The starting design is an antibody Fv set against a restriction endonuclease type IV Mrr domain-containing protein from Thermoproteota. Its CDR-H3 loop runs backbone to backbone along a target strand. The other heavy-chain loops meet a neighboring patch rich in lysine and arginine, while the light chain rests against a helix and nearby loops. Every structure and binding outcome here comes from computation rather than experiment.

Target sequence: MGLARIVFLKKKLEKKYGIIGKVAGRYVEAGYTVNIGFQTAKGDIDIVAKKENRILAIDVISESVKVDVNVIEKLKEKAASINAKPILVLYGAGPQLQKEALKRAEELGVEIKRVRD

Starting design: VH: EVQLVQSGAEVKKPGASVKVSCKASGYNIDPSSIHWVRQAPGQGLEWIGGINLSEGRIKYRQKFQGRVTMTADTSTSTVYMELSSLRSEDTAVYYCARAVIYEDESSSTAIFYVWGQGTLVTVSS VL: DVQVTQSPSSLSASVGDRVTITCRSSQSVTDSQGYSALSWYLHKPGKAPQLLIYEASNLYSGVPDRFSGSGSGTDFTLTISSLQPEDFATYYCMQGYSDENTFGQGTKVEIK

In silico complex, binder last:
């Protein structure tokens, strides 16, 4: 896919899905095919990104809320249900990453990213 | 708990290369976000670069660009750092560390919360 | 490049002393929403570094509450309220806001 097409797809995703679309655009740029609002038996995943033999389950938090152990454990459970690698994206400065959540993410193999606005 | 286990000490001559490994062990954690930091004798900590396998991103400190290569083998949960054209000032303890990534469109930075035990690399003529 | 300078470079202290270490960056490492990409690490000879403080003021799991971090923008402080024998070490701040991660030069805390 050419660079101009990637730029247009990124803008389209952001326009349609807001912050979740903006995050998904980063994975489109990295060569992933994305599905927004992917439903599983264990709950919905904001973004499922697929590339060759990699499947990522990505949840996005942008609100000013505490990110606690429950957030980590729910994402792990949903990701496991589709054999995906769990990634938690904290968009901007609103989400407050709690120390117990950081430790739990280490224990469960959940990748955490904070993405600037 | 998760451990990052590094390969053993190395002694090298100037001009050679060294390849240090960092294996994630314990409960089979994907090494998707591993960075490298070194400390030369009498010096502070120095970031070298990092690899993020999820996004296929590799970032090197400008100082090391052209001499360092970071690769990964996901089947063994292992990341490698290779430093070439070694000099005596490259004598240091080399650490790997797992990171929480802080990114924008052009940058990727980190908070290092799990560290390997360190690998001493000695460069002497 | 963002330059990071710690002060002091070294200090001598006794058990029970209050210790303050400052970290100054050449440009702001705090974004427009107030997030500070600044962390503090403890490093002892023969051991791996350990995370103490993340996001300027958040105490990492398992770190004693005698440690605290504060600051924003370009100026940050690590405080140890009552120094313990295990706290004699070298302390580093690191900025993670710019294109590269940058450690301060370190502050060695020695026994008086």
């Amino acid at each position: 896919m050419g660079l101009a097409r990637i730029v247009f797809l990124k803008k389209k995703l952001e326009k349609k899905y807001g912050i979740i679309g903006k995050v998904a655009g980063r994975y489109v740029e990295a060569g992933y095919t994305v599905n927004i609002g992917f439903q599983t038996a264990k709950g919905d995943i904001d973004i499922v990104a697929k590339k060759e033999n990699r499947i990522l389950a990505i949840d996005v938090i942008s609100e000013s809320v505490k990110v606690d152990v429950n957030v980590i454990e729910k994402l792990k459970e949903k990701a496991a249900s589709i054999n995906a690698k769990p990634i938690l994206v904290l968009y901007g400065a609103g989400p407050q990453l709690q120390k117990e959540a950081l430790k739990r993410a280490e224990e469960l193999g959940v990748e955490i990213k904070r993405v600037r606005d | 708990e998760v451990q990052l286990v590094q390969s053993g000490a190395e002694v090298k001559k100037p001009g050679a290369s060294v390849k240090v490994s960092c294996k994630a062990s314990g409960y089979n954690i994907d090494p998707s976000s591993i960075h490298w930091v070194r400390q030369a004798p009498g010096q502070g900590l120095e970031w070298i670069g990092g690899i993020n396998l999820s996004e296929g991103r590799i970032k090197y400190r400008q100082k090391f660009q052209g001499r360092v290569t970071m690769t990964a083998d996901t089947s063994t949960s292992t990341v490698y750092m290779e430093l070439s054209s070694l000099r005596s000032e490259d004598t240091a303890v080399y650490y790997c560390a797992r990171a929480v990534i802080y990114e924008d469109e052009s940058s990727s930075t980190a908070i290092f919360y799990v560290w390997g035990q360190g690998t001493l690399v000695t460069v002497s003529s | 490049d963002v330059q990071v300078t710690q002060s002091p470079s070294s200090l001598s202290a006794s058990v029970g002393d209050r210790v303050t270490i400052t970290c100054r960056s050449s440009q702001s490492v705090t974004d427009s929403q107030g997030y500070s990409a600044l962390s503090w690490y403890l490093h002892k000879p023969g051991k791996a570094p350990q995370l103490l403080i993340y996001e300027a003021s958040n105490l990492y799991s398992g770190v004693p509450d005698r440690f605290s971090g504060s600051g924003s923008g370009t100026d940050f402080t690590l405080t140890i309220s009552s120094l313990q024998p295990e706290d004699f070490a070298t302390y580093y701040c690191m900025q993670g806001y710019s294109d590269e991660n940058t450690f301060g030069q370190g502050t060695k805390v020695e026994i008086k």

Numbering is sequential along each chain and follows no antibody scheme. Each mutant is built on and compared with the reference, the best design so far.

## Heavy-chain N to D at position 52

Heavy-chain N52, in CDR-H2, only grazes target E111 and K113. Is binding increased, decreased or unchanged with aspartate here?

Predicted binding is increased, and the mutant becomes the reference. D52 forms a salt bridge with target K113, which seems to outweigh the cost of sitting near the negative E111.

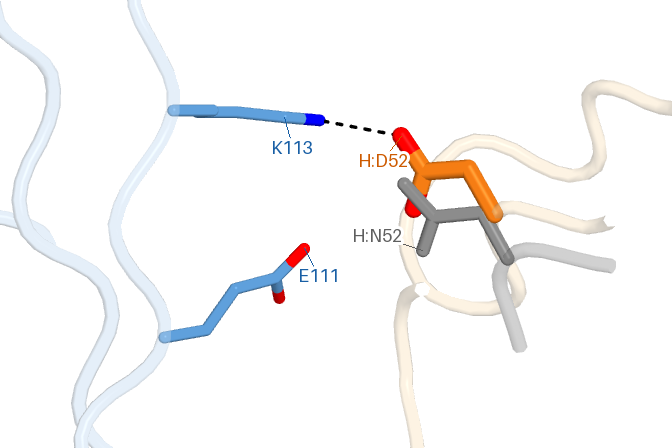
Heavy-chain N to D at position 52, with the old side chain gray, the new one orange, and target E111 and K113 blue. Only one of the repeated predictions is pictured each time, with dashes for its possible hydrogen bonds; only those that persist from model to model count as bonds in the text.

## Heavy-chain E to L at position 55

In the same loop, E55 makes salt bridges with target R26 and K113 and leans on target Y27. Is leucine a gain, a loss or neutral for binding?

It is a predicted gain, and the edit is kept. L55 gives up both bridges but stays against target Y27. A hydrophobic side chain may suit that ring better, and may also ease the crowding of negative charge near heavy-chain D52.

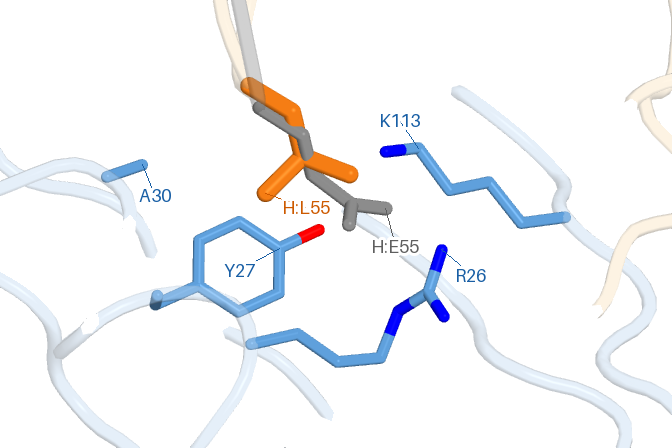
Heavy-chain E to L at position 55, beside target R26, Y27 and K113.

## Heavy-chain P to G at position 31

P31, in CDR-H1, presses against the target's strand residues L56, K85 and I87. Does glycine leave the antibody binding better or worse than the reference?

Better, by prediction, so the edit carries forward. G31 only skims the surface, but heavy-chain D30 now rests on target R54, and heavy-chain I101 gains a backbone hydrogen bond with target I112. Removing the rigid ring probably lets the surrounding interface settle.

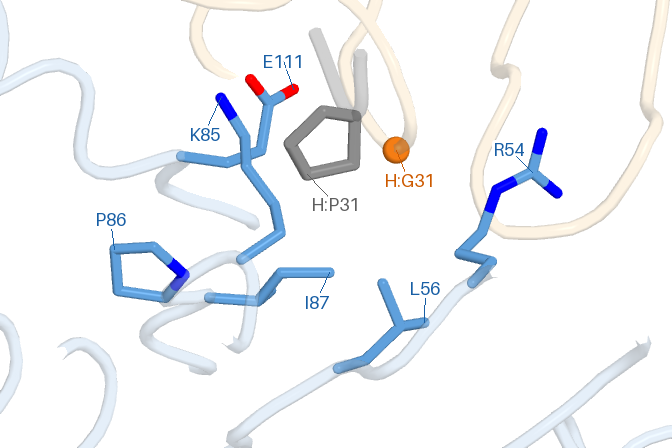
Heavy-chain P to G at position 31, beside target R54, L56, K85 and I87.

## Light-chain Y to N at position 54

The framework residue Y54 lies against target L97, K99 and L102 and hydrogen-bonds to the backbone of the first two. Does asparagine bring stronger binding?

No, predicted binding weakens sharply, and the reference stands. N54 makes no lasting target contact, and heavy-chain Y102 loses touch with target R116. Asparagine is polar, but apparently too short to reach the backbone or cover the leucines.

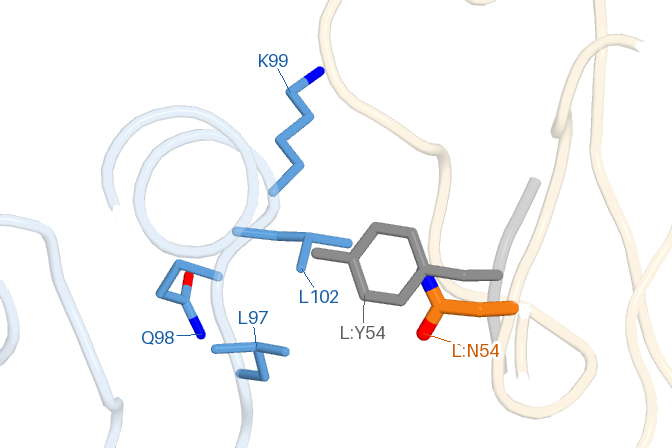
Light-chain Y to N at position 54, beside target L97, K99 and L102.

## Light-chain Y to L at position 97

Y97, in CDR-L3, sits against target R116 and hydrogen-bonds to it through its own backbone. Does leucine increase binding, decrease it or leave it unchanged?

Computed binding is about unchanged, and the reference keeps its tyrosine. L97 preserves both interactions. A backbone bond needs no particular side chain, and leucine seems bulky enough to replace the ring.

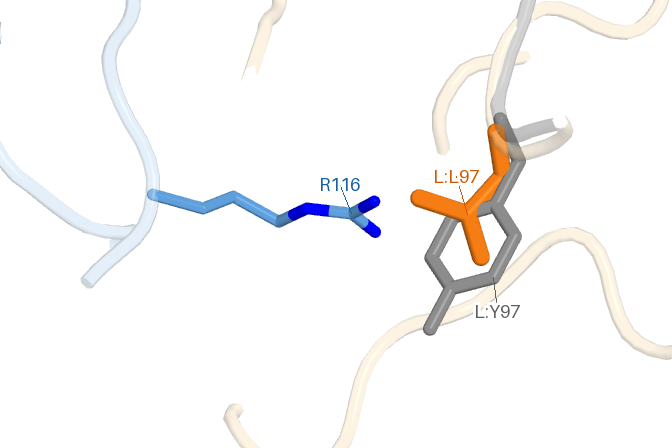
Light-chain Y to L at position 97, beside target R116.

## Heavy-chain D to Q at position 30

D30, in CDR-H1, rests on target R54 and forms a salt bridge with it. Is the glutamine mutant a gain, a loss or neutral?

It is a large predicted loss, and the edit is dropped. Q30 still touches target R54, but a neutral amide cannot form the bridge. That suggests the charge matters more than contact alone.

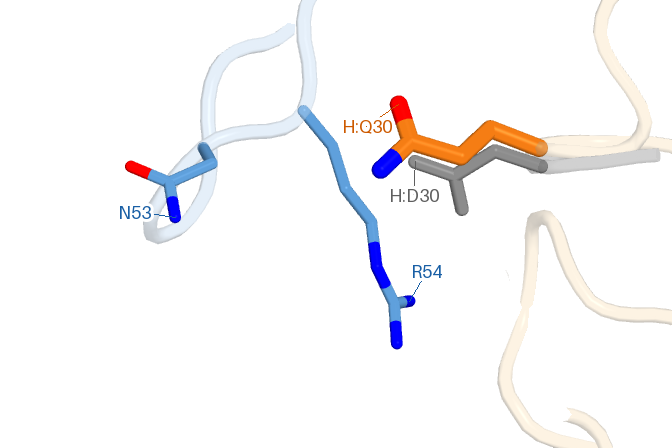
Heavy-chain D to Q at position 30, beside target N53 and R54.

## Light-chain Y to D at position 60

Y60, in CDR-L2, lies along the target helix at L102 and K103 and hydrogen-bonds to E106. Is binding better or worse with aspartate?

Far worse in the prediction, so tyrosine stays. D60 merely brushes target K99 and L102. Heavy-chain R98 and I101 lose hydrogen bonds to the target backbone, though I101 gains contact with target K113. The short acid probably leaves L102 uncovered and makes a poor partner for the acidic E106.

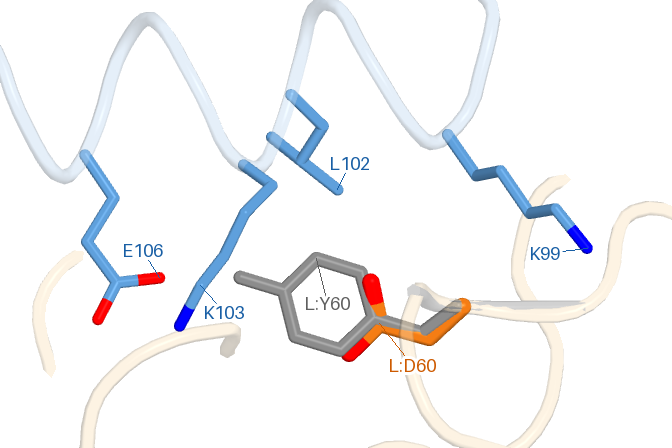
Light-chain Y to D at position 60, beside target K99, L102, K103 and E106.

## Heavy-chain Y to R at position 27

Heavy-chain Y27, in CDR-H1, covers G109 in a target loop. Does arginine give stronger binding than the reference?

No, modelled binding weakens, and the edit is set aside. R27 still meets target G109, but heavy-chain R98 loses its hydrogen bonds to the backbone of target A105 and E106. The ring may help position R98, which another positive charge could disturb.

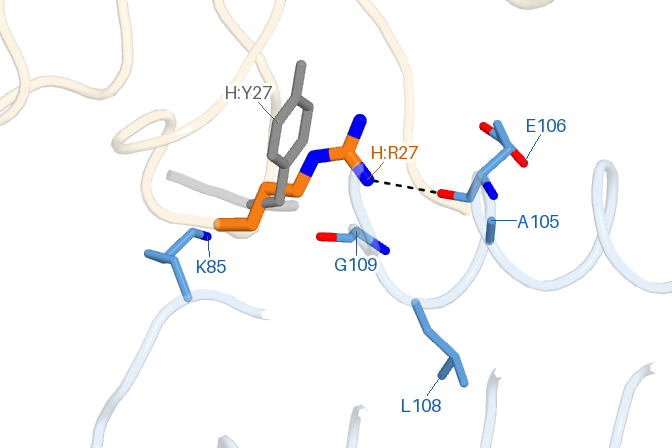
Heavy-chain Y to R at position 27, beside target A105, E106 and G109.

## Heavy-chain D to T at position 104

D104, in CDR-H3, lies against target R116 in a salt bridge. With threonine, is binding increased, decreased or unchanged?

Predicted binding is increased, making this mutant the reference. T104 keeps the contact with target R116 but loses the bridge. The contacts do not explain the improvement.

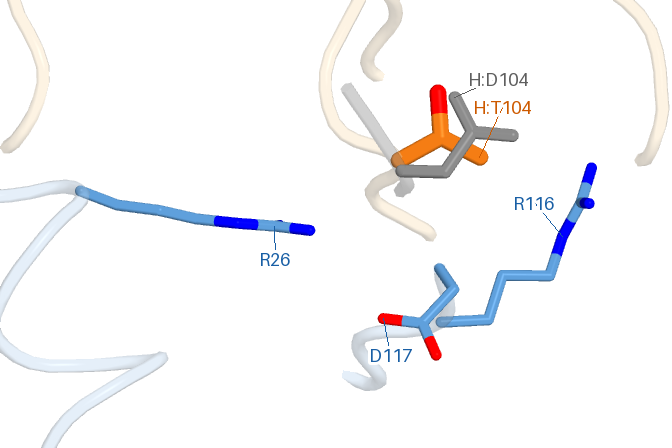
Heavy-chain D to T at position 104, beside target R26, R116 and D117.

## Heavy-chain Y to E at position 102

Y102, also in CDR-H3, leans on R114 of the target strand. Does glutamate count as a gain, a loss or neutral?

The prediction is a large loss, and the reference holds. E102 touches target R114 and R116 and even forms a salt bridge with the latter, so the contacts alone do not account for this. Perhaps a broad ring against arginine is worth more than a charge pair that must shed water to form.

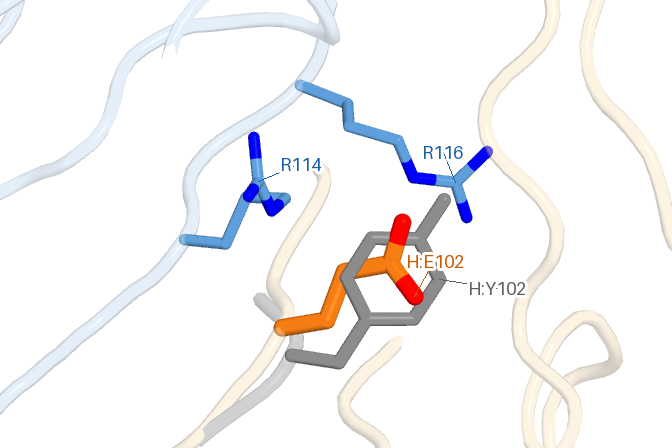
Heavy-chain Y to E at position 102, beside target R114 and R116.

## Heavy-chain D to I at position 30

Back in CDR-H1, D30 still has its contact and salt bridge with target R54. Does isoleucine leave binding better or worse?

Computed binding is far worse, and aspartate remains. I30 touches target R54 without the bridge, and heavy-chain S32 loses its hydrogen bond to target K85. Polar and hydrophobic replacements both fare badly, which points to the missing negative charge.

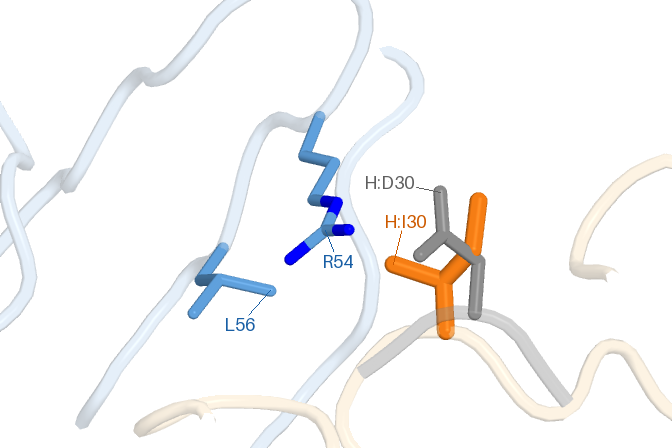
Heavy-chain D to I at position 30, beside target R54 and L56.

## Heavy-chain G to A at position 31

Next door, G31 makes only glancing contact with target R54, L56, K85, I87 and E111. Does alanine strengthen binding?

No, binding is predicted to weaken, so glycine stays. A31 sits against target K85 and I87, and heavy-chain V2, N28 and D30 pick up contacts, but S32 loses its hydrogen bond to target K85. Even a methyl group may nudge the loop out of place.

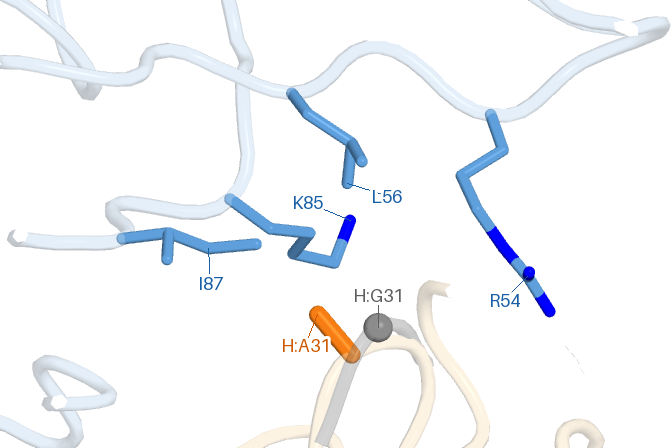
Heavy-chain G to A at position 31, beside target K85 and I87.

## Light-chain A to Y at position 37

A37, in CDR-L1, has no consistent contact with the target. Is binding increased, decreased or unchanged by tyrosine?

Modelled binding is increased, and the edit joins the reference. Y37 just reaches target R114 and R116, while light-chain S61 loses contact with target K99. The ring may fill space near the arginines, but such faint contacts leave the reason uncertain.

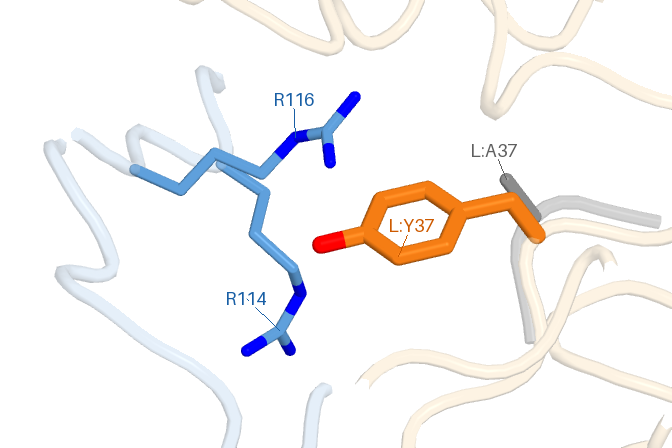
Light-chain A to Y at position 37, beside target R114 and R116.

## Heavy-chain G to N at position 31

G31, in CDR-H1, still skims the target surface around K85 and I87. Is asparagine a gain, a loss or neutral?

It is a large predicted loss and is not kept. N31 presses on target K85 and I87 and hydrogen-bonds to the backbone of P86, while heavy-chain V2 and light-chain Y37 gain contacts. However, heavy-chain D30 loses its salt bridge, and S32 and R98 lose hydrogen bonds to target K85 and A105, respectively. As with proline and alanine, a side chain here seems to cost the rest of the interface more than it adds.

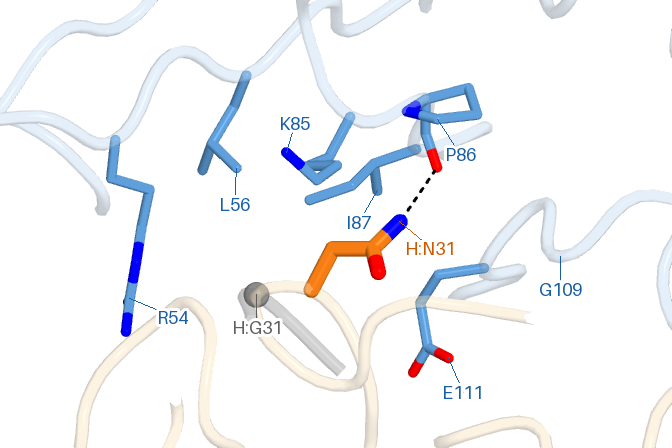
Heavy-chain G to N at position 31, beside target R54, K85, P86 and I87.

## The final design

The best design carries heavy-chain P to G at position 31, N to D at 52, E to L at 55 and D to T at 104, plus light-chain A to Y at 37. It is predicted to bind far better than the start, with a confidently modelled interface.

Final design: VH: EVQLVQSGAEVKKPGASVKVSCKASGYNIDGSSIHWVRQAPGQGLEWIGGIDLSLGRIKYRQKFQGRVTMTADTSTSTVYMELSSLRSEDTAVYYCARAVIYETESSSTAIFYVWGQGTLVTVSS VL: DVQVTQSPSSLSASVGDRVTITCRSSQSVTDSQGYSYLSWYLHKPGKAPQLLIYEASNLYSGVPDRFSGSGSGTDFTLTISSLQPEDFATYYCMQGYSDENTFGQGTKVEIK

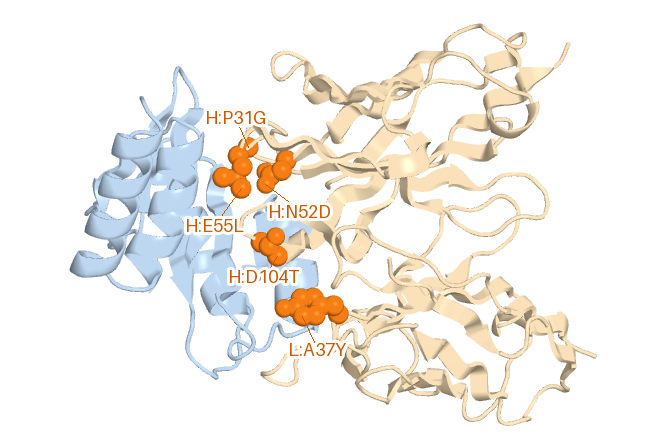
The whole final complex, with the target pale blue, the antibody pale orange and the edited side chains as orange spheres.

## What this target wants

The predictions favor a binder whose heavy-chain I101 and E103 pair with the backbone of target I112, R114 and R116. Around that core, they favor tyrosines at heavy-chain 102 against target R114, at heavy-chain 27 over target G109, and at light-chain 54 and 60 along the helix bearing L102. Light-chain 37 does better with tyrosine than alanine, while light-chain 97 accepts either tyrosine or leucine.

Acids are favored at heavy-chain 30 and 52, facing target R54 and K113. Salt bridges do not always pay, however: leucine at heavy-chain 55 and threonine at 104 both outrank acids that form them.

The predictions argue against neutralizing heavy-chain D30, trading the key tyrosines for charged or small polar residues, and filling heavy-chain 31, where glycine beats every side chain tried.